Side-chain swaps in a nanobody against an arsenical resistance operon repressor

The target is the arsenical resistance operon repressor from Actinomycetes.

Target sequence: MALSQTVMASNATAELAQQLKALGDETRLNLLLKIAGTTCVDGACICDLTPDTKLAQSTVSHHMKLLVDAGLLKRSQKGKWAYFSLTPAASNILLALNLDPVMGSDNCCS

Starting nanobody, numbered sequentially along the chain: QVQLVESGGGLVQVGGSLRLSCVVSGSDRDLPYIGWYRQAPGKRREMVADIRFSGKINYAGSVKGRFTISRDNAKKTSYLQMNNVKPEDTGVYYCRLLLYDNYWGQGTQVTVSS

All structures and binding outcomes here are computed predictions, and none comes from a laboratory measurement.

1. In the binder's CDR3 loop, Tyr100 rests against target Pro88, and its backbone hydrogen-bonds to target Ser91. What does swapping tyrosine 100 to phenylalanine do? Result: Predicted binding is about the same, so the starting design remains the parent sequence. The ring still meets Pro88, although the backbone bond is lost. The hydroxyl group appears to contribute little.

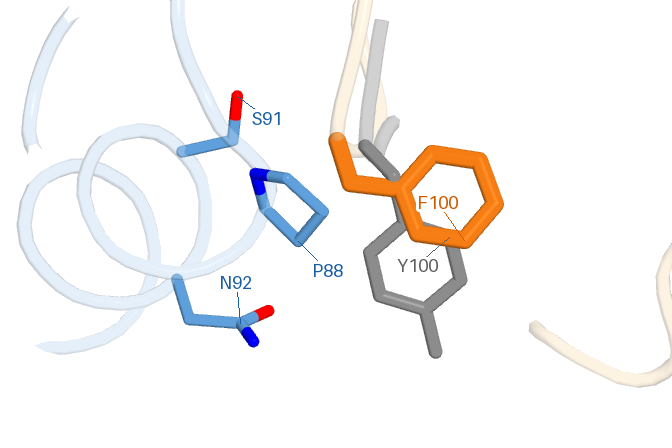
Binder tyrosine 100 to phenylalanine, with the old side chain in gray, the new one in orange, and target Pro88, Ser91 and Asn92 in blue. Only one of the repeated predictions is pictured each time, with dashes for its possible hydrogen bonds; the text follows the consensus of the predictions, so the two can differ.

2. The next binder residue, Asp101, forms a salt bridge with target Lys74. How does aspartate 101 to serine fare? Result: The variant is level with the parent sequence by the score and is not kept. It cannot be placed on the target with confidence, so any conclusion that the salt bridge is dispensable is tentative.

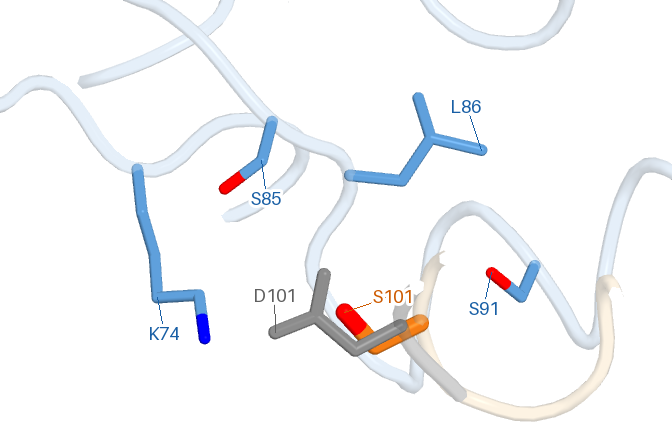
Binder aspartate 101 to serine, with target Lys74, Ser85, Leu86 and Ser91.

3. Binder Phe53, in CDR2, lies against target Leu94, Leu95 and Pro101, with a backbone hydrogen bond to target Asp100. What follows from phenylalanine 53 to tryptophan? Result: The swap is computed to be neutral, and the parent sequence stands. Tryptophan makes the same contacts, while binder Leu98 gains one with Pro101. The site seems to accommodate a larger ring without rewarding it.

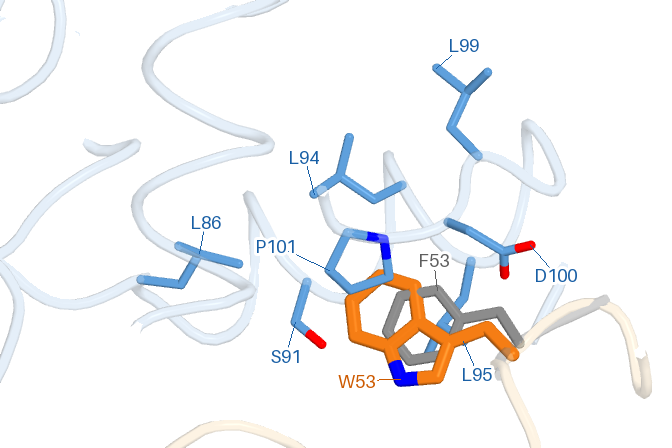
Binder phenylalanine 53 to tryptophan, with target Leu94, Leu95, Asp100 and Pro101.

4. Binder Tyr33, in CDR1, only grazes target Met103, and binder Leu98, in CDR3, only brushes target Ala36, Ser91 and Pro101. What happens when tyrosine 33 to phenylalanine is paired with leucine 98 to proline? Result: The pair is predicted to stabilize the complex, and this variant becomes the parent sequence. Phe33 sits against target Asp100, Pro101 and Met103, and binder Pro98 and Tyr37 also meet Met103. Binder Leu99 takes over from Phe53 at target Leu94, while binder Pro32 loses target Leu95 and binder Arg96 loses its bond to target Ala36. A less polar ring and a stiffer loop may suit this largely nonpolar patch, but neither swap can be credited alone.

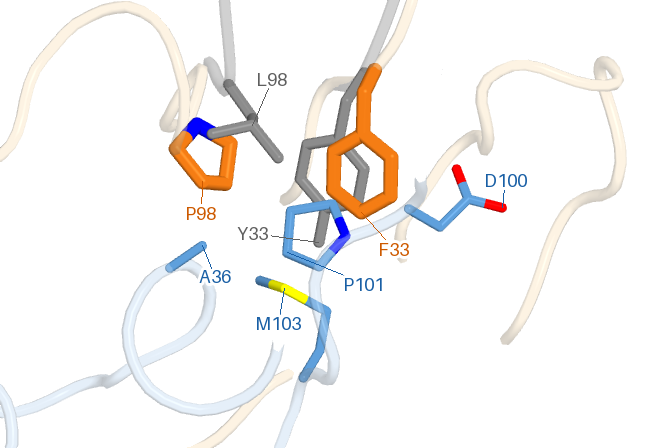
Binder tyrosine 33 to phenylalanine and leucine 98 to proline, with the old binder laid onto the new pose beside target Ala36, Asp100, Pro101 and Met103.

5. The binder's Leu99, in CDR3, now nestles among target Leu94, Leu95 and Pro101. What is the effect of leucine 99 to alanine? Result: This variant is predicted to bind more weakly and is dropped. The alanine backbone hydrogen-bonds to target Ser91, and binder Pro32 regains Leu95, but the packing at position 99 is gone. A methyl group is probably too short to reach that hydrophobic surface.

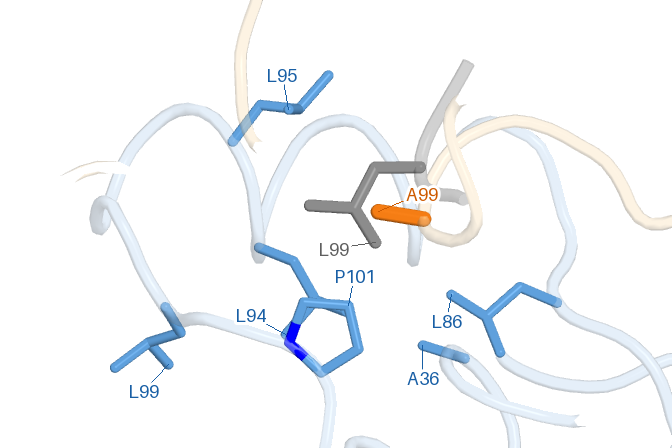
Binder leucine 99 to alanine, with target Leu94, Leu95 and Pro101.

6. Starting from the same hydrophobic contacts, how does the binder respond to leucine 99 to tyrosine? Result: Predicted binding hardly moves, so leucine stays. Tyrosine keeps those contacts and also reaches Ala36, Leu86, Ser91 and Leu99 of the target, with hydrogen bonds to Ser91 and the backbone of target Leu99. The added contacts bring no evident gain, perhaps because leucine already covers the surface that matters.

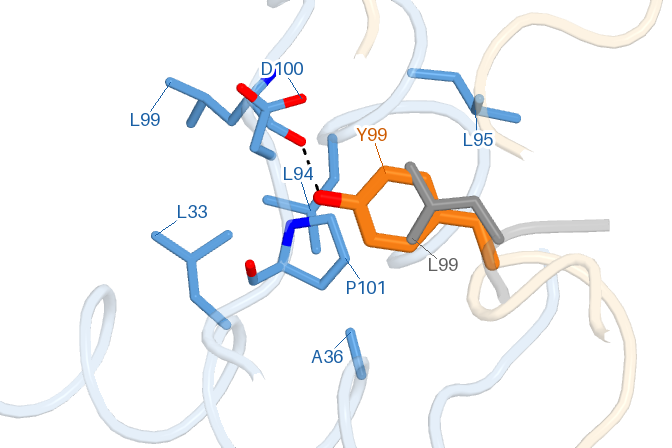
Binder leucine 99 to tyrosine, with target Ala36, Leu94, Leu95, Leu99 and Pro101.

7. Binder Arg52, in CDR2, leans on target Asp100, and binder Pro98 on target Met103. What comes of arginine 52 to lysine together with proline 98 to serine? Result: The combination is predicted to destabilize the complex severely and is discarded. No reliable pose emerges, so contacts cannot explain the loss. Serine might loosen CDR3, but its effect cannot be separated from that of lysine.

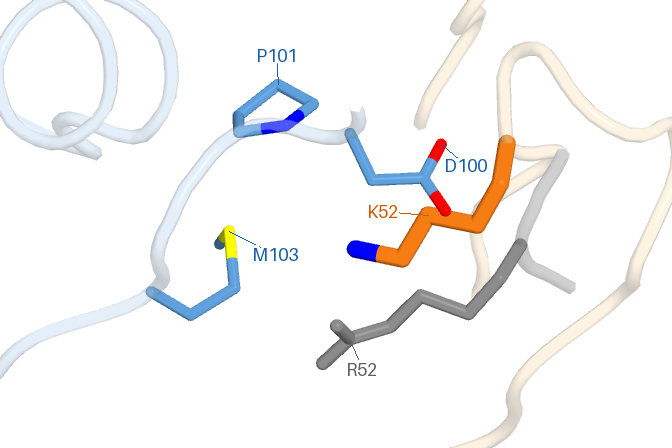
Binder arginine 52 to lysine, with target Asp100, Pro101 and Met103.

8. Binder Pro32, in CDR1, has no consistent target contact, whereas binder Pro98 touches target Met103. How does a variant with proline 32 to asparagine and proline 98 to phenylalanine compare? Result: It is inferior by the score, and both prolines stay. Asn32 reaches target Leu95, Phe98 meets Met103, and new hydrogen bonds form elsewhere, but binder Phe33 and Tyr37 both lose Met103. The new ring may crowd out its neighbors, though either swap could be responsible.

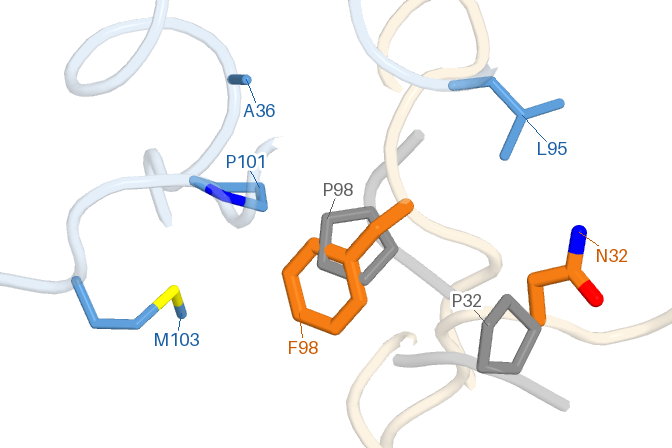
Binder proline 32 to asparagine and proline 98 to phenylalanine, with target Ala36, Leu95, Pro101 and Met103.

9. With binder Leu99 still against target Leu94, Leu95 and Pro101, what does leucine 99 to serine do? Result: The swap is predicted to diminish binding and is not adopted. Serine's backbone bonds to target Ser91 and polar contacts appear elsewhere, but leucine's packing disappears and binder Phe33 loses target Asp100 and Met103. Taken with alanine and tyrosine, this suggests that position 99 needs a large, mostly hydrophobic side chain.

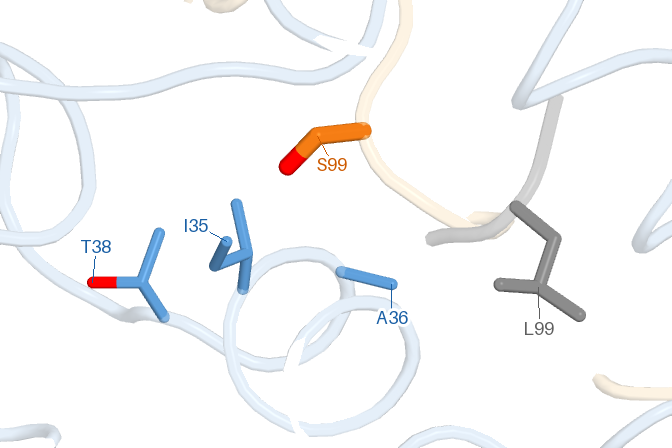
Binder leucine 99 to serine, with the old binder laid onto the new pose beside target Ile35, Ala36 and Thr38.

10. In the current parent sequence, Asp101 of CDR3 has no lasting contact with the target. What happens with aspartate 101 to glycine? Result: The swap is computed to be favorable and enters the parent sequence. Gly101 only skims target Ser91, but binder Arg29 and Pro32 now settle against target Leu95. The benefit is probably indirect: glycine removes a charge and allows backbone angles that may help the loops seat.

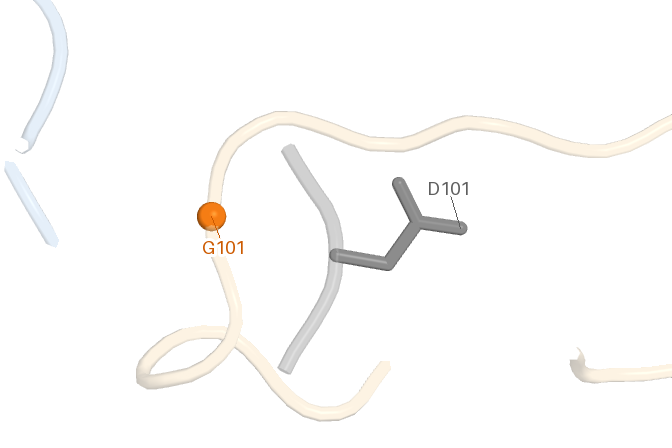
Binder aspartate 101 to glycine, with no target residue near enough to be drawn.

11. Binder Arg52 still lies against target Asp100. What is the effect of arginine 52 to serine? Result: The variant is predicted to bind more tightly and becomes the parent sequence. Ser52 scarcely reaches Asp100, yet binder Arg29 gains a hydrogen bond to target Asn98, and binder Arg96 recovers one to the backbone of target Ala36. Binder Arg44 and Phase53 are among the residues that give up contacts. A short side chain may let the binder settle better, despite the attraction expected between arginine and aspartate.

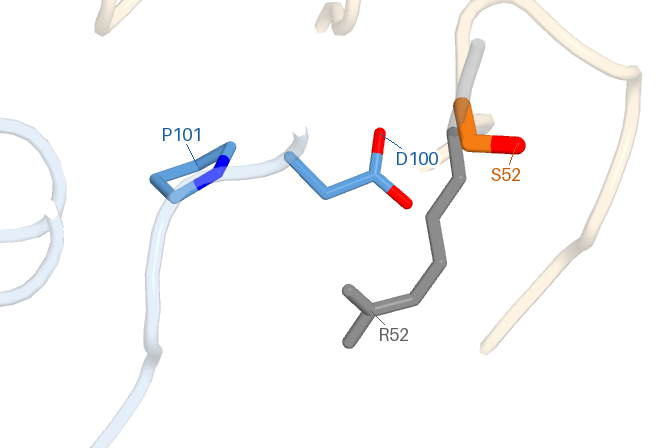
Binder arginine 52 to serine, with target Asp100 and Pro101.

12. Binder Gly101 makes only glancing contact with target Leu86 and Ser91. How does glycine 101 to phenylalanine fare? Result: The swap is computed to be unfavorable, so glycine stays. The ring finds no stable partner, and binder Asn102 loses its hydrogen bond to the backbone of target Val41. Added bulk or reduced backbone freedom probably disturbs this stretch of CDR3.

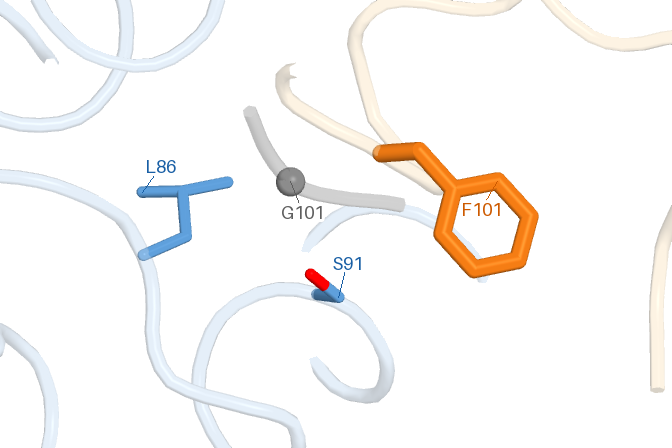
Binder glycine 101 to phenylalanine, with target Leu86 and Ser91.

13. Binder Pro98 now rests on target Pro101. What does proline 98 to phenylalanine do by itself? Result: The variant is far inferior by the score and is set aside. Its pose is too uncertain to offer an explanation from contacts. Every variant that replaces this proline has fallen behind, which suggests that its compact shape or rigid backbone matters.

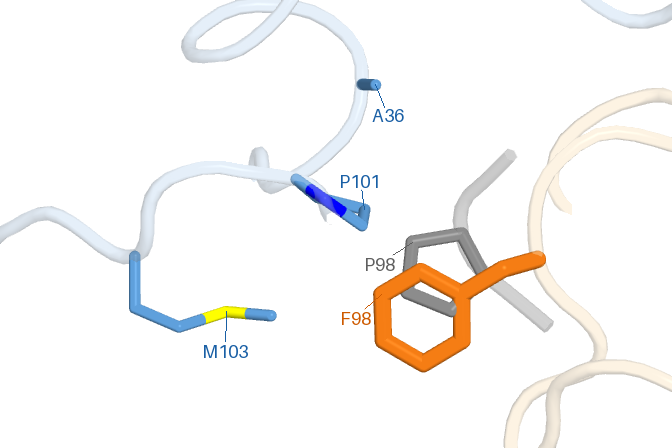
Binder proline 98 to phenylalanine, with target Ala36, Pro101 and Met103.

14. In CDR1, binder Arg29 lies along target Leu95 and hydrogen-bonds to its backbone and to target Asn98, while binder Phe33 covers target Asp100, Pro101 and Met103. What follows from arginine 29 to glycine plus phenylalanine 33 to glycine? Result: The pair is predicted to diminish binding greatly, and the parent sequence is retained. Neither glycine holds a target contact. Stripping away both side chains probably explains the drop, although their shares are unknown.

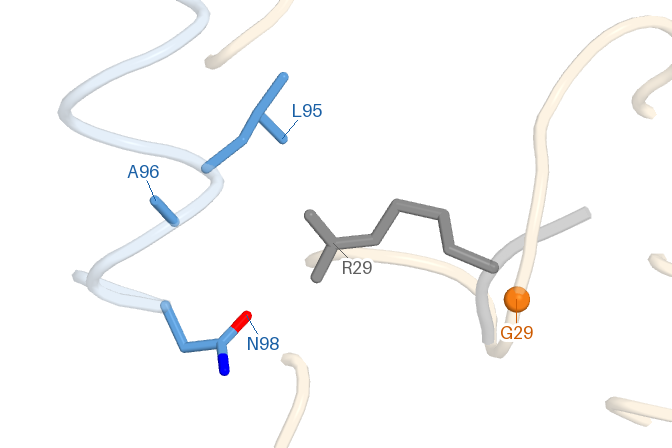
Binder arginine 29 to glycine, with target Leu95, Ala96 and Asn98.

15. Given that binder Phe33 spans target Asp100, Pro101 and Met103, what happens with phenylalanine 33 to leucine? Result: This variant is predicted to bind much more weakly and is not kept. Leucine retains Asp100 and Pro101 but misses Met103. Hydrophobic character alone seems insufficient, and the reach and flat face of the ring, a good partner for methionine, probably count.

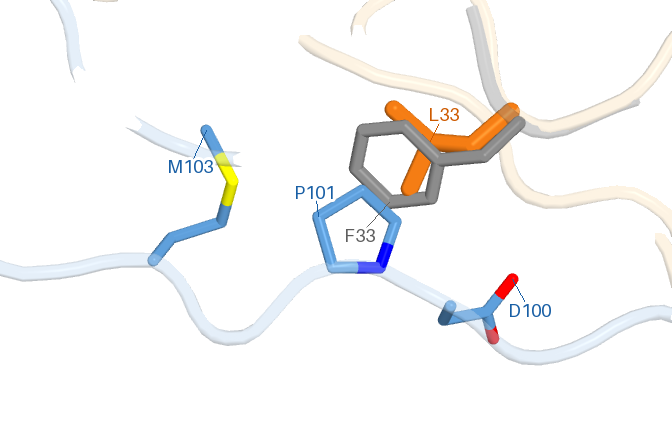
Binder phenylalanine 33 to leucine, with target Asp100, Pro101 and Met103.

16. Binder Asn102, in CDR3, hydrogen-bonds to the backbone of target Cys40 and Val41 and touches Gly43 in the same target loop. What is the effect of asparagine 102 to aspartate? Result: The swap is predicted to destabilize the complex markedly, so asparagine stays. Asp102 merely grazes target Thr38, and binder Arg29 loses its bond to target Asn98. Aspartate has nearly the same shape but cannot donate hydrogen bonds to backbone carbonyls, a likely reason for losing the loop.

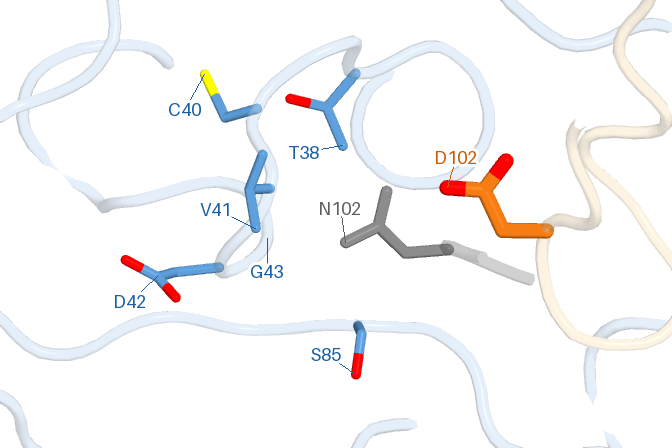
Binder asparagine 102 to aspartate, with target Thr38, Cys40, Val41, Asp42 and Gly43.

17. Binder Ser52 has only slight contact with target Asp100. How does serine 52 to lysine compare? Result: Lysine is inferior by the score, and serine is retained. Lys52 lies against Asp100 without forming a salt bridge, and binder Arg44 and Phe53 regain contacts, so the contacts do not explain the decline. Both arginine and lysine trail serine, suggesting that a long, positive side chain costs more here than it returns.

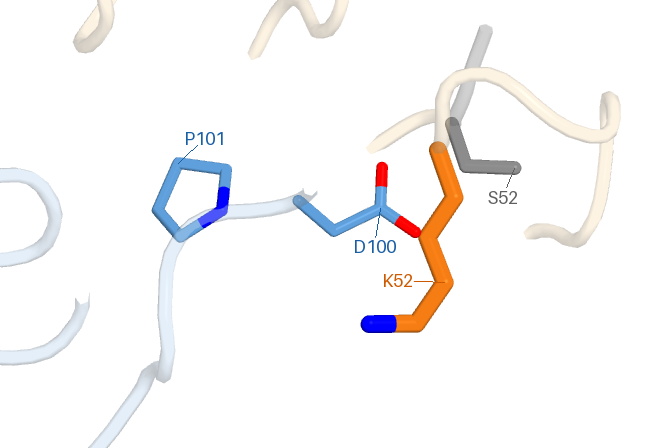
Binder serine 52 to lysine, with target Asp100 and Pro101.

18. Binder Pro32 sits against Leu95 on a target helix. What does proline 32 to aspartate do? Result: The swap is computed to be unfavorable and is not carried forward. Asp32 hardly meets Leu95, although binder Arg44, Arg45 and Phe53 add contacts elsewhere. A carboxylate is probably a poorer neighbor for leucine than the nonpolar proline ring.

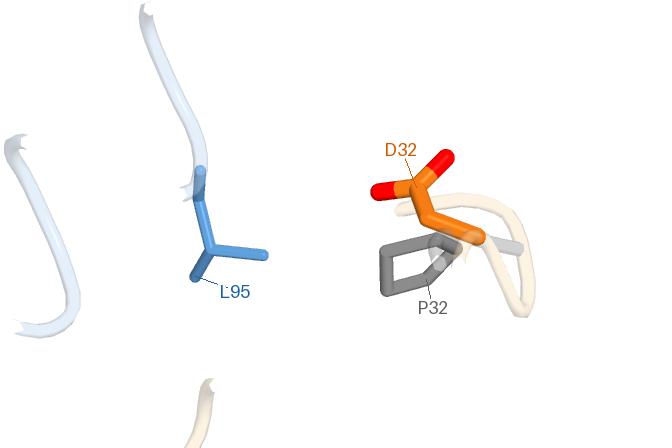
Binder proline 32 to aspartate, with target Leu95.

The best design overall is variant 11, which carries tyrosine 33 to phenylalanine, arginine 52 to serine, leucine 98 to proline and aspartate 101 to glycine. It is far superior to the starting nanobody by the score, and its interface is predicted with confidence.

Final sequence: QVQLVESGGGLVQVGGSLRLSCVVSGSDRDLPFIGWYRQAPGKRREMVADISFSGKINYAGSVKGRFTISRDNAKKTSYLQMNNVKPEDTGVYYCRLPLYGNYWGQGTQVTVSS

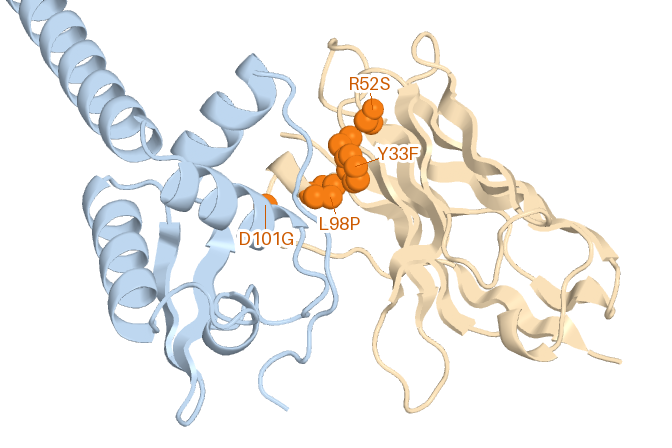
The whole final complex, with the target in pale blue, the binder in pale orange and the side chains that differ from the start as orange spheres.

Against this target, the predictions favor nonpolar cover for Leu94 and Leu95 on its helix and for Pro101 and Met103 in the following loop. On the binder, that means phenylalanine at 33, proline at 32 and 98, and a large side chain such as leucine or tyrosine at 99. Binder positions 53 and 100 each tolerate another aromatic ring, at least in the starting design.

The predictions also favor hydrogen-bond donors facing the target's backbone. The clearest case is binder Asn102, opposite target Cys40 and Val41. Binder Arg29 bonds to target Leu95, binder Arg96 bonds to target Ala36 and Thr38, and the binder's framework residues Tyr37 and Trp104 rest on target Thr39, though no variant isolates their contributions. At binder positions 52 and 101, serine and glycine respectively do best while making little contact themselves.

The binder choices computed to be unfavorable are a small side chain at 99, leucine at 33, phenylalanine at 98 or 101, a long positive side chain at 52, and aspartate at 32 or 102. Extra contacts alone are an unreliable guide to tighter predicted binding.